A binder at this site faced a mixed chemical problem: the target set methionine, leucine and aromatic side chains among many glutamates. Covering nonpolar surface generally helps binding, but stripping water from a neighboring carboxylate is costly unless the binder supplies a polar partner.

The target was an RNA polymerase alpha subunit C-terminal domain-containing protein from an unclassified Sporosarcina, and the binder was a nanobody. All structures and binding effects described here were computed, not measured.

Target sequence: MTNHTIIRFDKEKYLQEPIEMLELSVRLTKILKKNDIHTLEDLITKDTFELEGTGPVFRKELEEVIYEIKLEVNK

Starting nanobody: QVQLVESGGGLVQAGGSLRLSCAASGFTVSVWRMEWYRQAPGKEREGVATLEPNGHGTRYADSVKGRFTISRDNAKNTVYLQMNSLKPEDTAVYYCNVKSPLDRLTGASYWGQGTQVTVSA

A model of the two together, with the target as the first chain:
Amino acid sequence: MTNHTIIRFDKEKYLQEPIEMLELSVRLTKILKKNDIHTLEDLITKDTFELEGTGPVFRKELEEVIYEIKLEVNK
Amino acid sequence: QVQLVESGGGLVQAGGSLRLSCAASGFTVSVWRMEWYRQAPGKEREGVATLEPNGHGTRYADSVKGRFTISRDNAKNTVYLQMNSLKPEDTAVYYCNVKSPLDRLTGASYWGQGTQVTVSA
């Protein structure tokens, strides 16, 4: 055992983090929050395909972010 | 809202010590990569220390190894930089920084306002 404490990644705490940490566009962040999507967990568990005001650019931005969050959680 | 506030800078004699603090709000420091950078007058900003989330390790610039230590206090949601054996070359504005997972996609990260450290001969 090394001289330091080994602390594993806390996936539950990570998923409770606010979507503001993702640094999405201001407009996309407002749309998500208006639709009760506030945390990383909300983003990966809730249905986002029908969000009013989103188009191809925002949808791609969302897909990339959701993919990255799922990768972090499944490491 | 995400915010980082550095404090603890000041004037110190060579060989002395300072501890910088980075108080975070709006996010949890233990689950994100936290870093310290510094910028001296007329020089480019350079990385000083990195603390990976949840104990996945630390890294330091060669110029500060053995003298500086990055750490965090999860209860206070605060990151520290303990600076020992200070040299005039350490004189700079010190910034703390958090990296988001989108940093690779956008290049964006969150920064504090900085705190001045001045080391006199």

Residues were numbered sequentially along each chain, without an antibody numbering scheme. In the starting model, the binder's Val2, Phe27, Trp32, Val98 and Tyr110 gathered around target Met21. Of the three binding loops, CDR1 lay against target Lys13, Tyr14 and Glu17, CDR2 met target Arg8 and Phe9, and CDR3 reached target Glu20 and Val65. This design was the first lead, and each candidate was made from the lead of the moment.

## Candidate 1

The binder bearing Gly26Thr/Val31Ile/Ser100Arg/Leu102Val was predicted to underperform the current lead. Val31 had rested against target Lys13, Tyr14 and Glu17, and Leu102 against target Val65, while the other two positions had only grazed the surface. Reshaping those contacts may have hurt, but no reliable bound structure emerged to show it. The lead was kept.

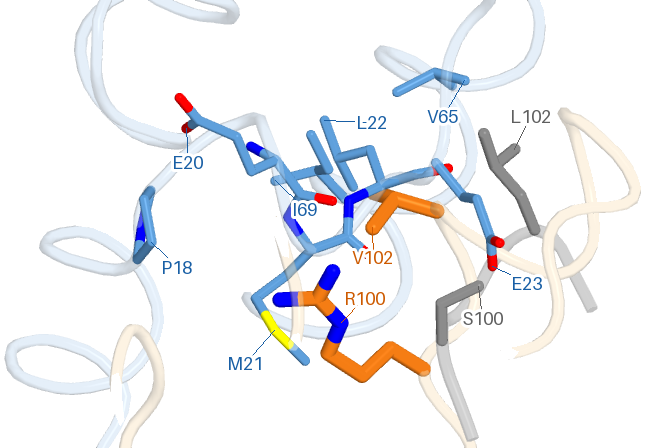
Leu102Val and Ser100Arg overlaid on the earlier pose near target Met21, Glu23 and Val65, with old side chains gray, new ones orange and target residues blue. Each close-up shows one of several predicted models, with close polar atoms joined by dashes; the text goes by what most predictions agree on, which may be fewer bonds.

## Candidate 2

Thr28Asn/Asn54Gly/Leu102Val/Ala108Asn pushed predicted binding sharply downward. Thr28 had hydrogen-bonded to target Glu17 through both backbone and side chain, and Asn54 had lain against target Arg8 and Phe9. The candidate could not be placed with confidence, so the loss could not be traced to any one mutation. None was retained.

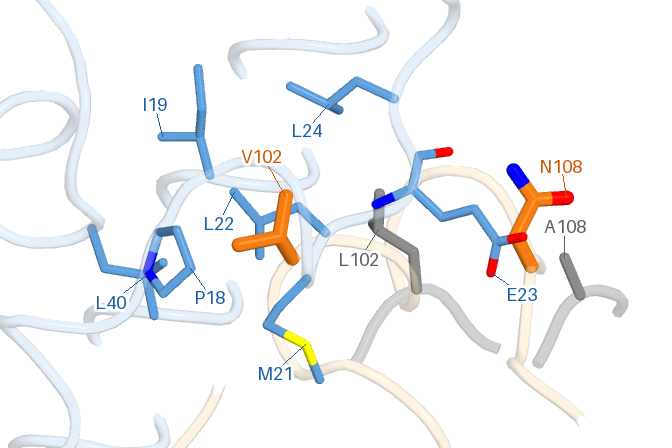
Leu102Val and Ala108Asn overlaid on the earlier pose, with target Met21, Leu22 and Glu23.

## Candidate 3

Computed against the current lead, Thr28Trp/Ala108Arg came out strongly negative for binding and was dropped. A bulky indole replaced the small threonine beside target Lys13 and Glu17, which may have crowded that spot. Arginine offered a complementary charge where Ala108 had skimmed target Glu23, but without a dependable pose there was no evidence of a salt bridge.

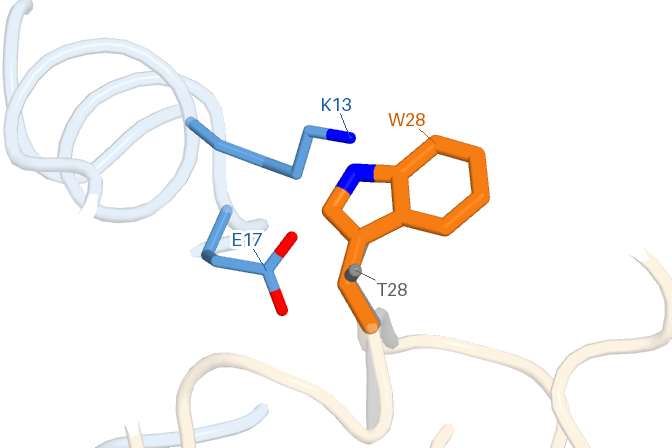
Thr28Trp superimposed on the earlier pose, with target Lys13 and Glu17.

## Candidate 4

When Asn54Gln/Ser100Asp went into the binder, predicted affinity fell, and the lead stood. Glutamine lengthened the amide that had met target Arg8 and Phe9, while aspartate added charge at the edge of target Met21. A carboxylate plausibly suited that nonpolar patch and its acidic surroundings poorly, although the new geometry remained uncertain.

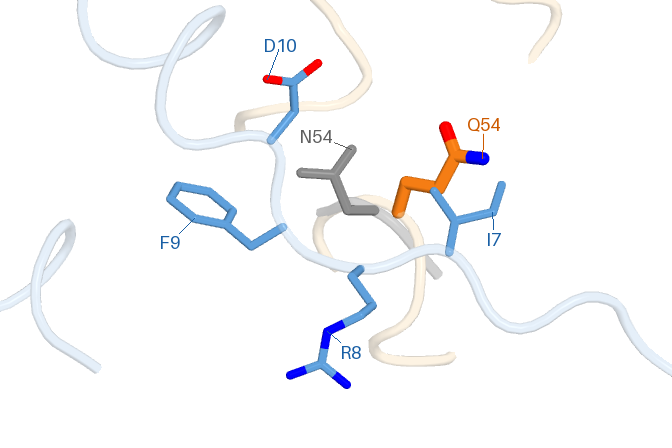
Asn54Gln overlaid on the earlier pose, with target Ile7, Arg8 and Phe9.

## Candidate 5

Taken as a pair, Leu105Lys/Ser109Arg appeared to disfavor modelled binding heavily and was discarded. Leu105 had made no consistent contact, and Ser109 had only brushed target Glu23. Those contacts did not explain the loss, and the candidate had no trustworthy pose. Adding positive charge against an acidic target was no guarantee of improvement.

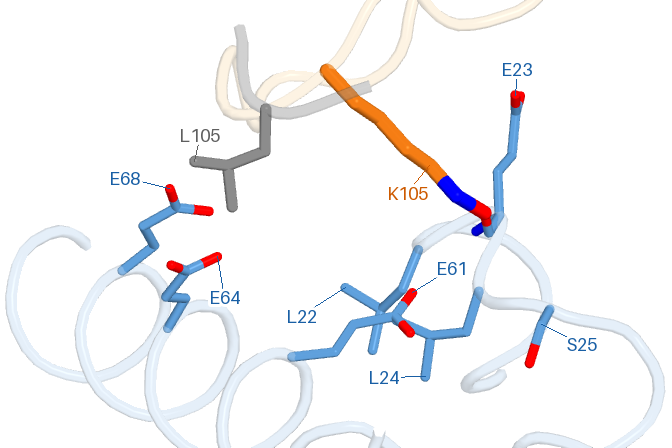
Leu105Lys with target Glu23, Glu61, Glu64 and Glu68.

## Candidate 6

For Thr28Val/Ser30Ala/Pro53Ala/Ala108Leu, the prediction was greatly reduced binding. Valine kept threonine's shape but lacked the hydroxyl that had bonded to target Glu17, and alanine removed the proline ring that had met target Phe9. Ser30 and Ala108 had been marginal. With no settled pose, these possible costs could not be separated, and the lead was unchanged.

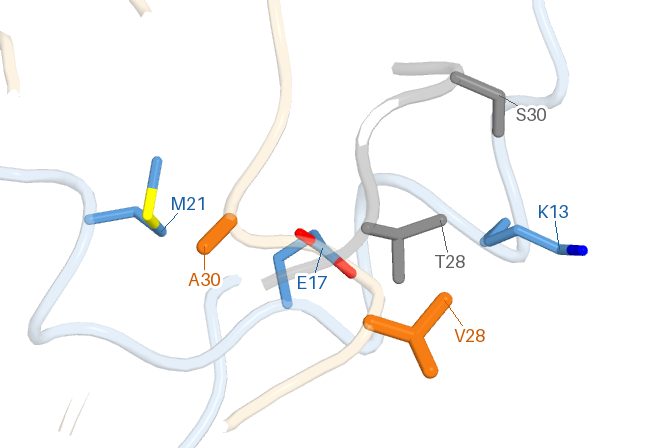
Thr28Val and Ser30Ala overlaid on the earlier pose, with target Lys13 and Glu17.

## Candidate 7

The binder bearing Gly26Val/Thr28Asp was predicted to perform like the current lead. Val26 stayed at the fringe of target Pro18. Asp28 kept the backbone hydrogen bond to target Glu17 but lost the side-chain bond, brought a like charge close to it, and no longer lay against target Lys13. Elsewhere, binder Leu105 settled against target Val65 and Glu68, perhaps compensating. The tie was not carried forward.

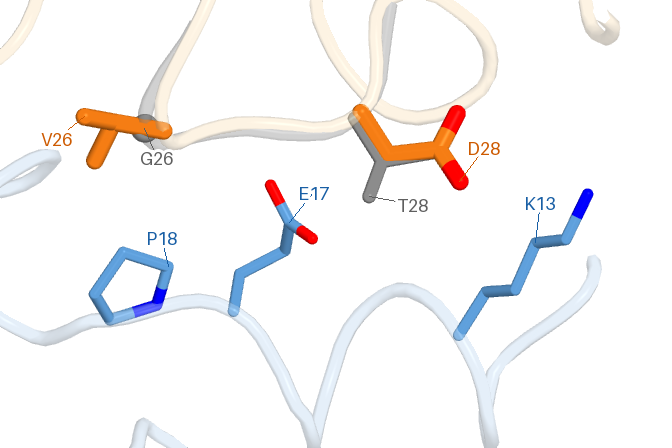
Thr28Asp and Gly26Val with target Lys13, Glu17 and Pro18.

## Candidate 8

Val31Ala/Pro101Asp/Leu105Phe/Ser109Thr drove predicted binding far downward and was set aside. Alanine offered less surface where Val31 had covered target Lys13, Tyr14 and Glu17. Pro101 had scarcely reached target Tyr14, but exchanging its rigid ring for an acid could have loosened CDR3. Both explanations remained guesses, since no convincing complex was obtained.

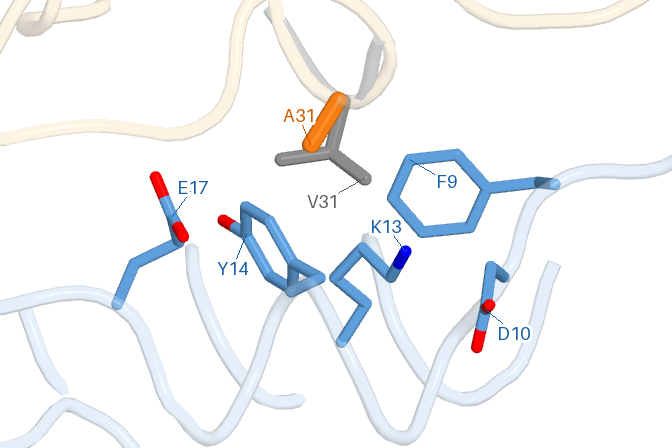
Val31Ala superimposed on the earlier pose, with target Lys13, Tyr14 and Glu17.

## Candidate 9

Compared with the current lead, Phe27Tyr/Tyr110Phe was computed to be strongly negative for binding. Both original rings had leaned on target Met21. One mutation added a hydroxyl at this nonpolar contact, and the other removed the hydroxyl bonded to the backbone of target Glu20. Either could have mattered, as the new pose was unresolved. Neither was kept.

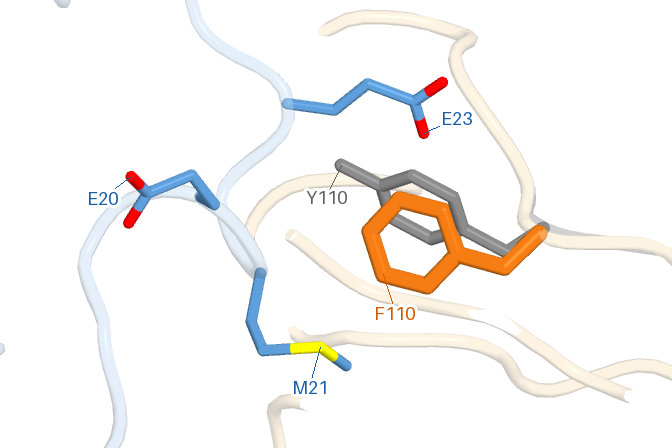
Tyr110Phe overlaid on the earlier pose, with target Glu20, Met21 and Glu23.

## Candidate 10

With Asn54Gly/Pro101Leu/Gly107Ser/Ala108Asn in the binder, expected affinity fell steeply. Only Asn54, against target Arg8 and Phe9, had made substantial contact. Three mutations added or removed glycine or proline, so altered loop shape was a reasonable suspicion, though no reliable structure confirmed it. The starting design remained the lead.

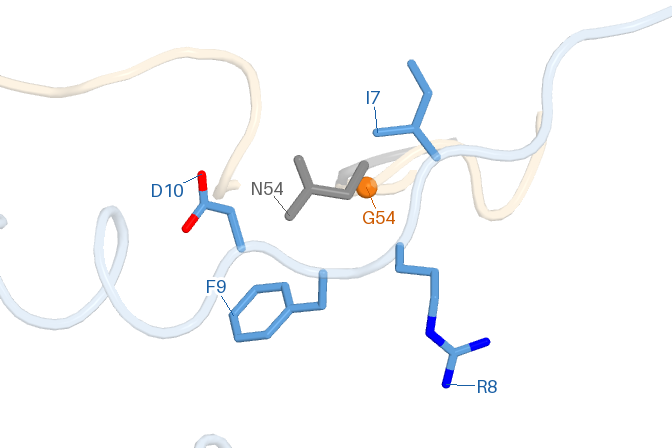
Asn54Gly overlaid on the earlier pose, with target Ile7, Arg8 and Phe9.

## Candidate 11

Taken together, Pro53Phe/Ser109Gln appeared binding-neutral in the prediction. Phe53 lay against target Phe9 as proline had, and Gln109 turned a glancing contact with target Glu23 into a backbone hydrogen bond. A larger ring and an added bond thus brought no net benefit, and the pair was left behind.

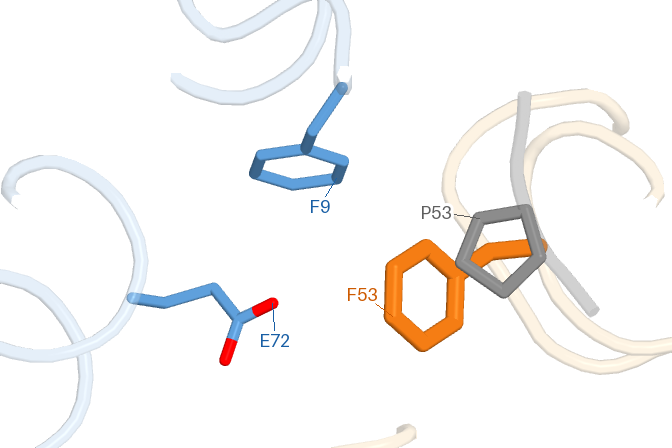
Pro53Phe with target Phe9 and Glu72.

## Candidate 12

The predicted call on Asn54Asp/Ala108Gly was enhanced binding, and this became the current lead. Position 54 moved from target Arg8 and Phe9 to Ile7, while Gly108, like alanine, only skimmed target Glu23. Binder Gly55 gained a backbone-to-backbone hydrogen bond with target Ile7, and binder Val31 reached target Phe9. No salt bridge to target Arg8 appeared, so the pair may have helped by reseating the loops.

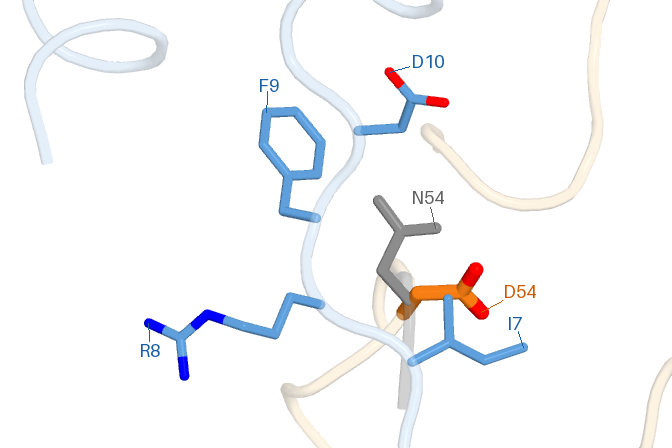
Asn54Asp with target Ile7, Arg8, Phe9 and Asp10.

## Candidate 13

The binder bearing Val31Met/Ser109Gly outperformed the current lead in the prediction and replaced it. Met31 touched target Phe9, Lys13, Tyr14 and Glu17 just as valine had, though its longer, flexible chain may have fitted them better. Gly109 made a backbone hydrogen bond to target Glu23, where serine had lacked any lasting contact in the preceding lead. The credit belonged to the pair.

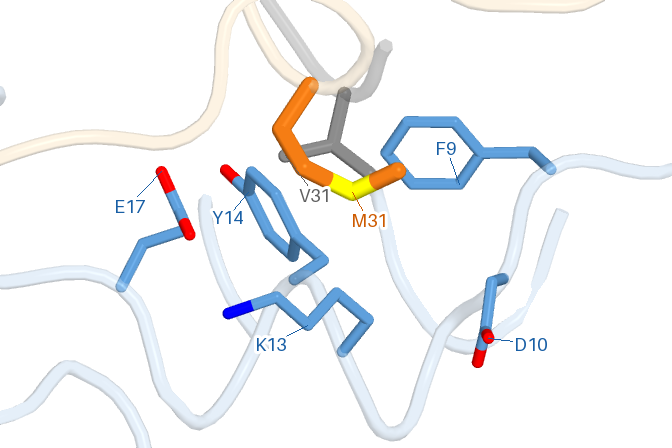
Val31Met with target Phe9, Lys13, Tyr14 and Glu17.

## Candidate 14

Gly26Asp/Phe27Tyr sent predicted binding sharply downward and was rejected. Gly26 had grazed target Pro18, and Phe27 had covered part of target Met21. Their replacements could not be reliably positioned. Phe27Tyr had now appeared in two large losses, casting suspicion on its hydroxyl, although extra negative charge near an acidic surface could also have contributed.

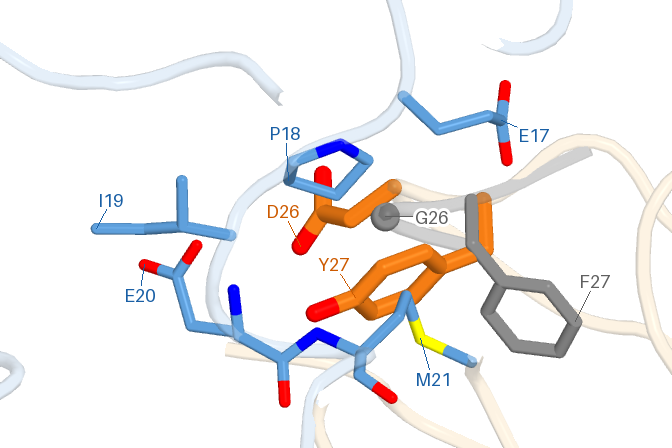
Phe27Tyr and Gly26Asp overlaid on the earlier pose, with target Pro18, Glu20 and Met21.

## Candidate 15

Computed against the current lead, Arg104Ser/Leu105Asn was flat for binding. Arg104 had lightly touched target Glu61, Glu64 and Val65, and Leu105 had brushed target Leu22 and Glu23. Neither replacement held a contact, and binder Asp103 came near the like-charged target Glu23. The arginine had apparently contributed little despite its acidic neighbors. The lead stayed in place.

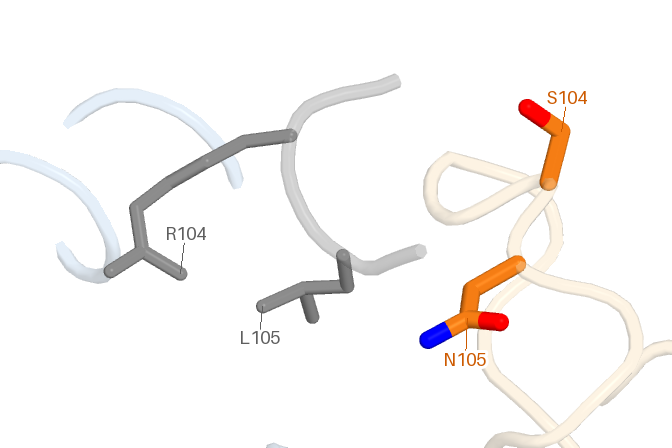
Arg104Ser and Leu105Asn, with the old binder laid onto the new pose and no target residue near enough to draw.

## Candidate 16

When Lys99Asp/Leu102Val/Asp103Tyr/Gly109Lys entered the binder, predicted affinity held. Val102 pressed against target Glu68, which leucine had only grazed, while Tyr103 lost aspartate's faint contact there. Lys109 bonded to the backbone of target Leu22 in place of glycine's bond to target Glu23. Position 99, previously out of contact, put an acid near that glutamate. Gains and costs may have cancelled, and the set was not adopted.

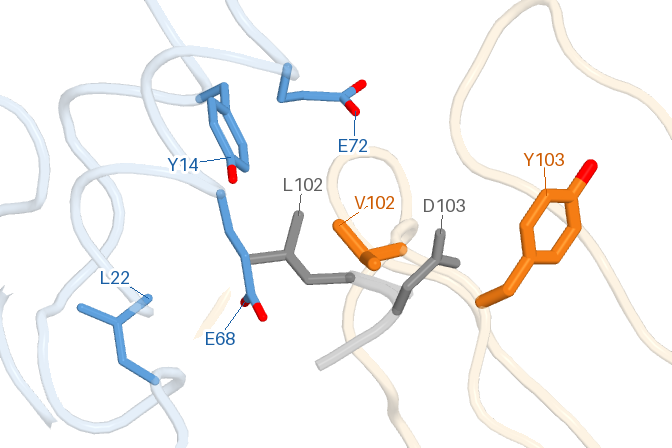
Leu102Val and Asp103Tyr with target Tyr14, Leu22, Glu68 and Glu72.

## Candidate 17

As a pair, Ser100Leu/Gly107Asn appeared to disfavor computed binding and was not retained. Leu100 lay against target Met21 and Glu23, which serine had hardly reached, while position 107 stayed clear of the target. More contact was therefore not enough. Leucine may have screened a carboxylate from water, or losing glycine may have strained the loop.

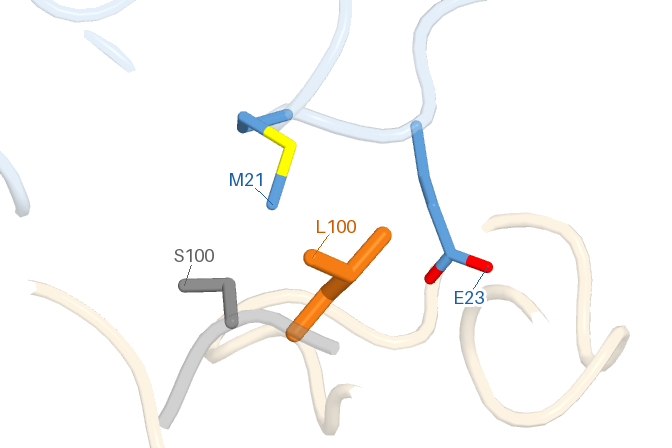
Ser100Leu with target Met21 and Glu23.

## Candidate 18

For Gly55Ala/Leu105Gly/Gly109Ser/Tyr110Phe, the predicted call was reduced binding, leaving the lead intact. Phe110 rested on target Glu20 and Met21 but lacked tyrosine's hydrogen bond, and Ser109 lost the backbone bond to target Glu23. Faint contacts at positions 55 and 105 vanished, while binder Pro53 and Asp54 released target Phe9 and Ile7, respectively. The cost was plausibly spread over both loops.

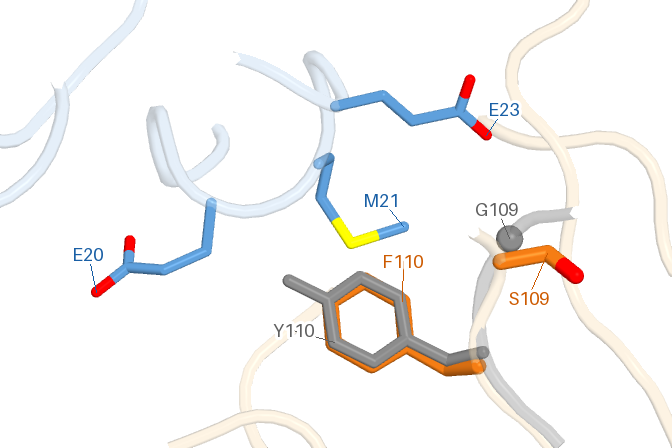
Tyr110Phe and Gly109Ser with target Glu20, Met21 and Glu23.

## Candidate 19

The binder bearing Gly55Ile/Asp103Ala/Arg104Ser/Leu105Val was predicted to outperform the current lead by a wide margin, and all four mutations were kept. Previously tenuous CDR3 contacts became definite. Ala103 bonded through its backbone to target Glu68, while Ser104 bonded to it through both backbone and hydroxyl and also met target Glu64. Val105 nestled against target Leu22 and Glu23. In CDR2, Ile55 only brushed target Ile7, as glycine had, and Asp54 took over from Pro53 against target Phe9.

Removing the acid at 103 may have let a loop with smaller side chains approach the glutamates. Arg104Ser had brought no gain alongside Leu105Asn, which suggested that the combination mattered.

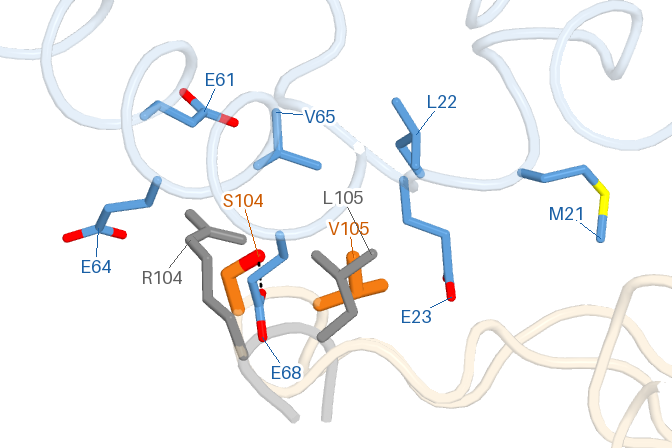
Arg104Ser and Leu105Val with target Leu22, Glu23, Glu64 and Glu68.

## The resulting design

Candidate 19 was the best overall, with predicted binding far better than at the start and a confidently modelled interface. It carried Val31Met/Asn54Asp/Gly55Ile/Asp103Ala/Arg104Ser/Leu105Val/Ala108Gly/Ser109Gly.

Final sequence: QVQLVESGGGLVQAGGSLRLSCAASGFTVSMWRMEWYRQAPGKEREGVATLEPDIHGTRYADSVKGRFTISRDNAKNTVYLQMNSLKPEDTAVYYCNVKSPLASVTGGGYWGQGTQVTVSA

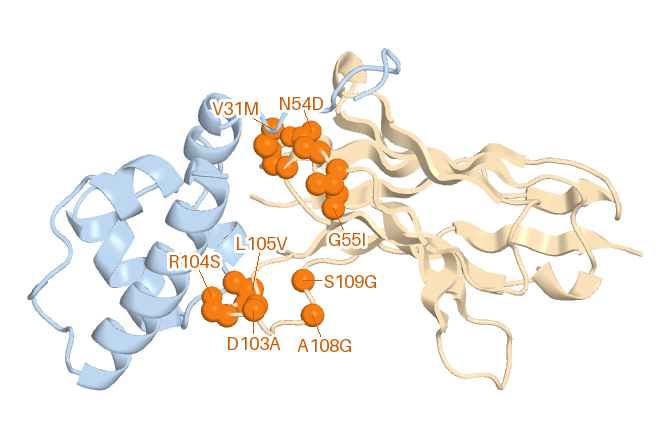
The whole final complex, with the target pale blue, the binder pale orange and side chains that differ from the start as orange spheres.

## What the target wanted

The predictions favored a nonpolar enclosure for target Met21, built from binder Val2, Phe27, Trp32, Val98 and Tyr110, with hydrogen-bond donors along its rim. Binder Thr28 and Trp32 bonded to target Glu17, and Tyr110 to the backbone of target Glu20. Methionine at binder position 31 suited the surface formed by target Lys13, Tyr14 and Glu17, while binder Asp54 met target Phe9.

Toward the other glutamates, the predictions favored small, uncharged CDR3 residues. Ala103 and Ser104 offered hydrogen bonds to target Glu68, and Gly109 did so to target Glu23. Aliphatic side chains flanked these bonds, with Leu102 against target Glu68 and Glu72, and Val105 against target Leu22 and Glu23.

The predictions argued against tyrosine at binder position 27, phenylalanine at 110, and arginine, aspartate or leucine at 100. No candidate that replaced Thr28 or introduced lysine or arginine improved on its lead. Because mutations always came in groups, these preferences were inferences, but together they favored meeting this acidic surface with close packing and neutral hydrogen-bond donors.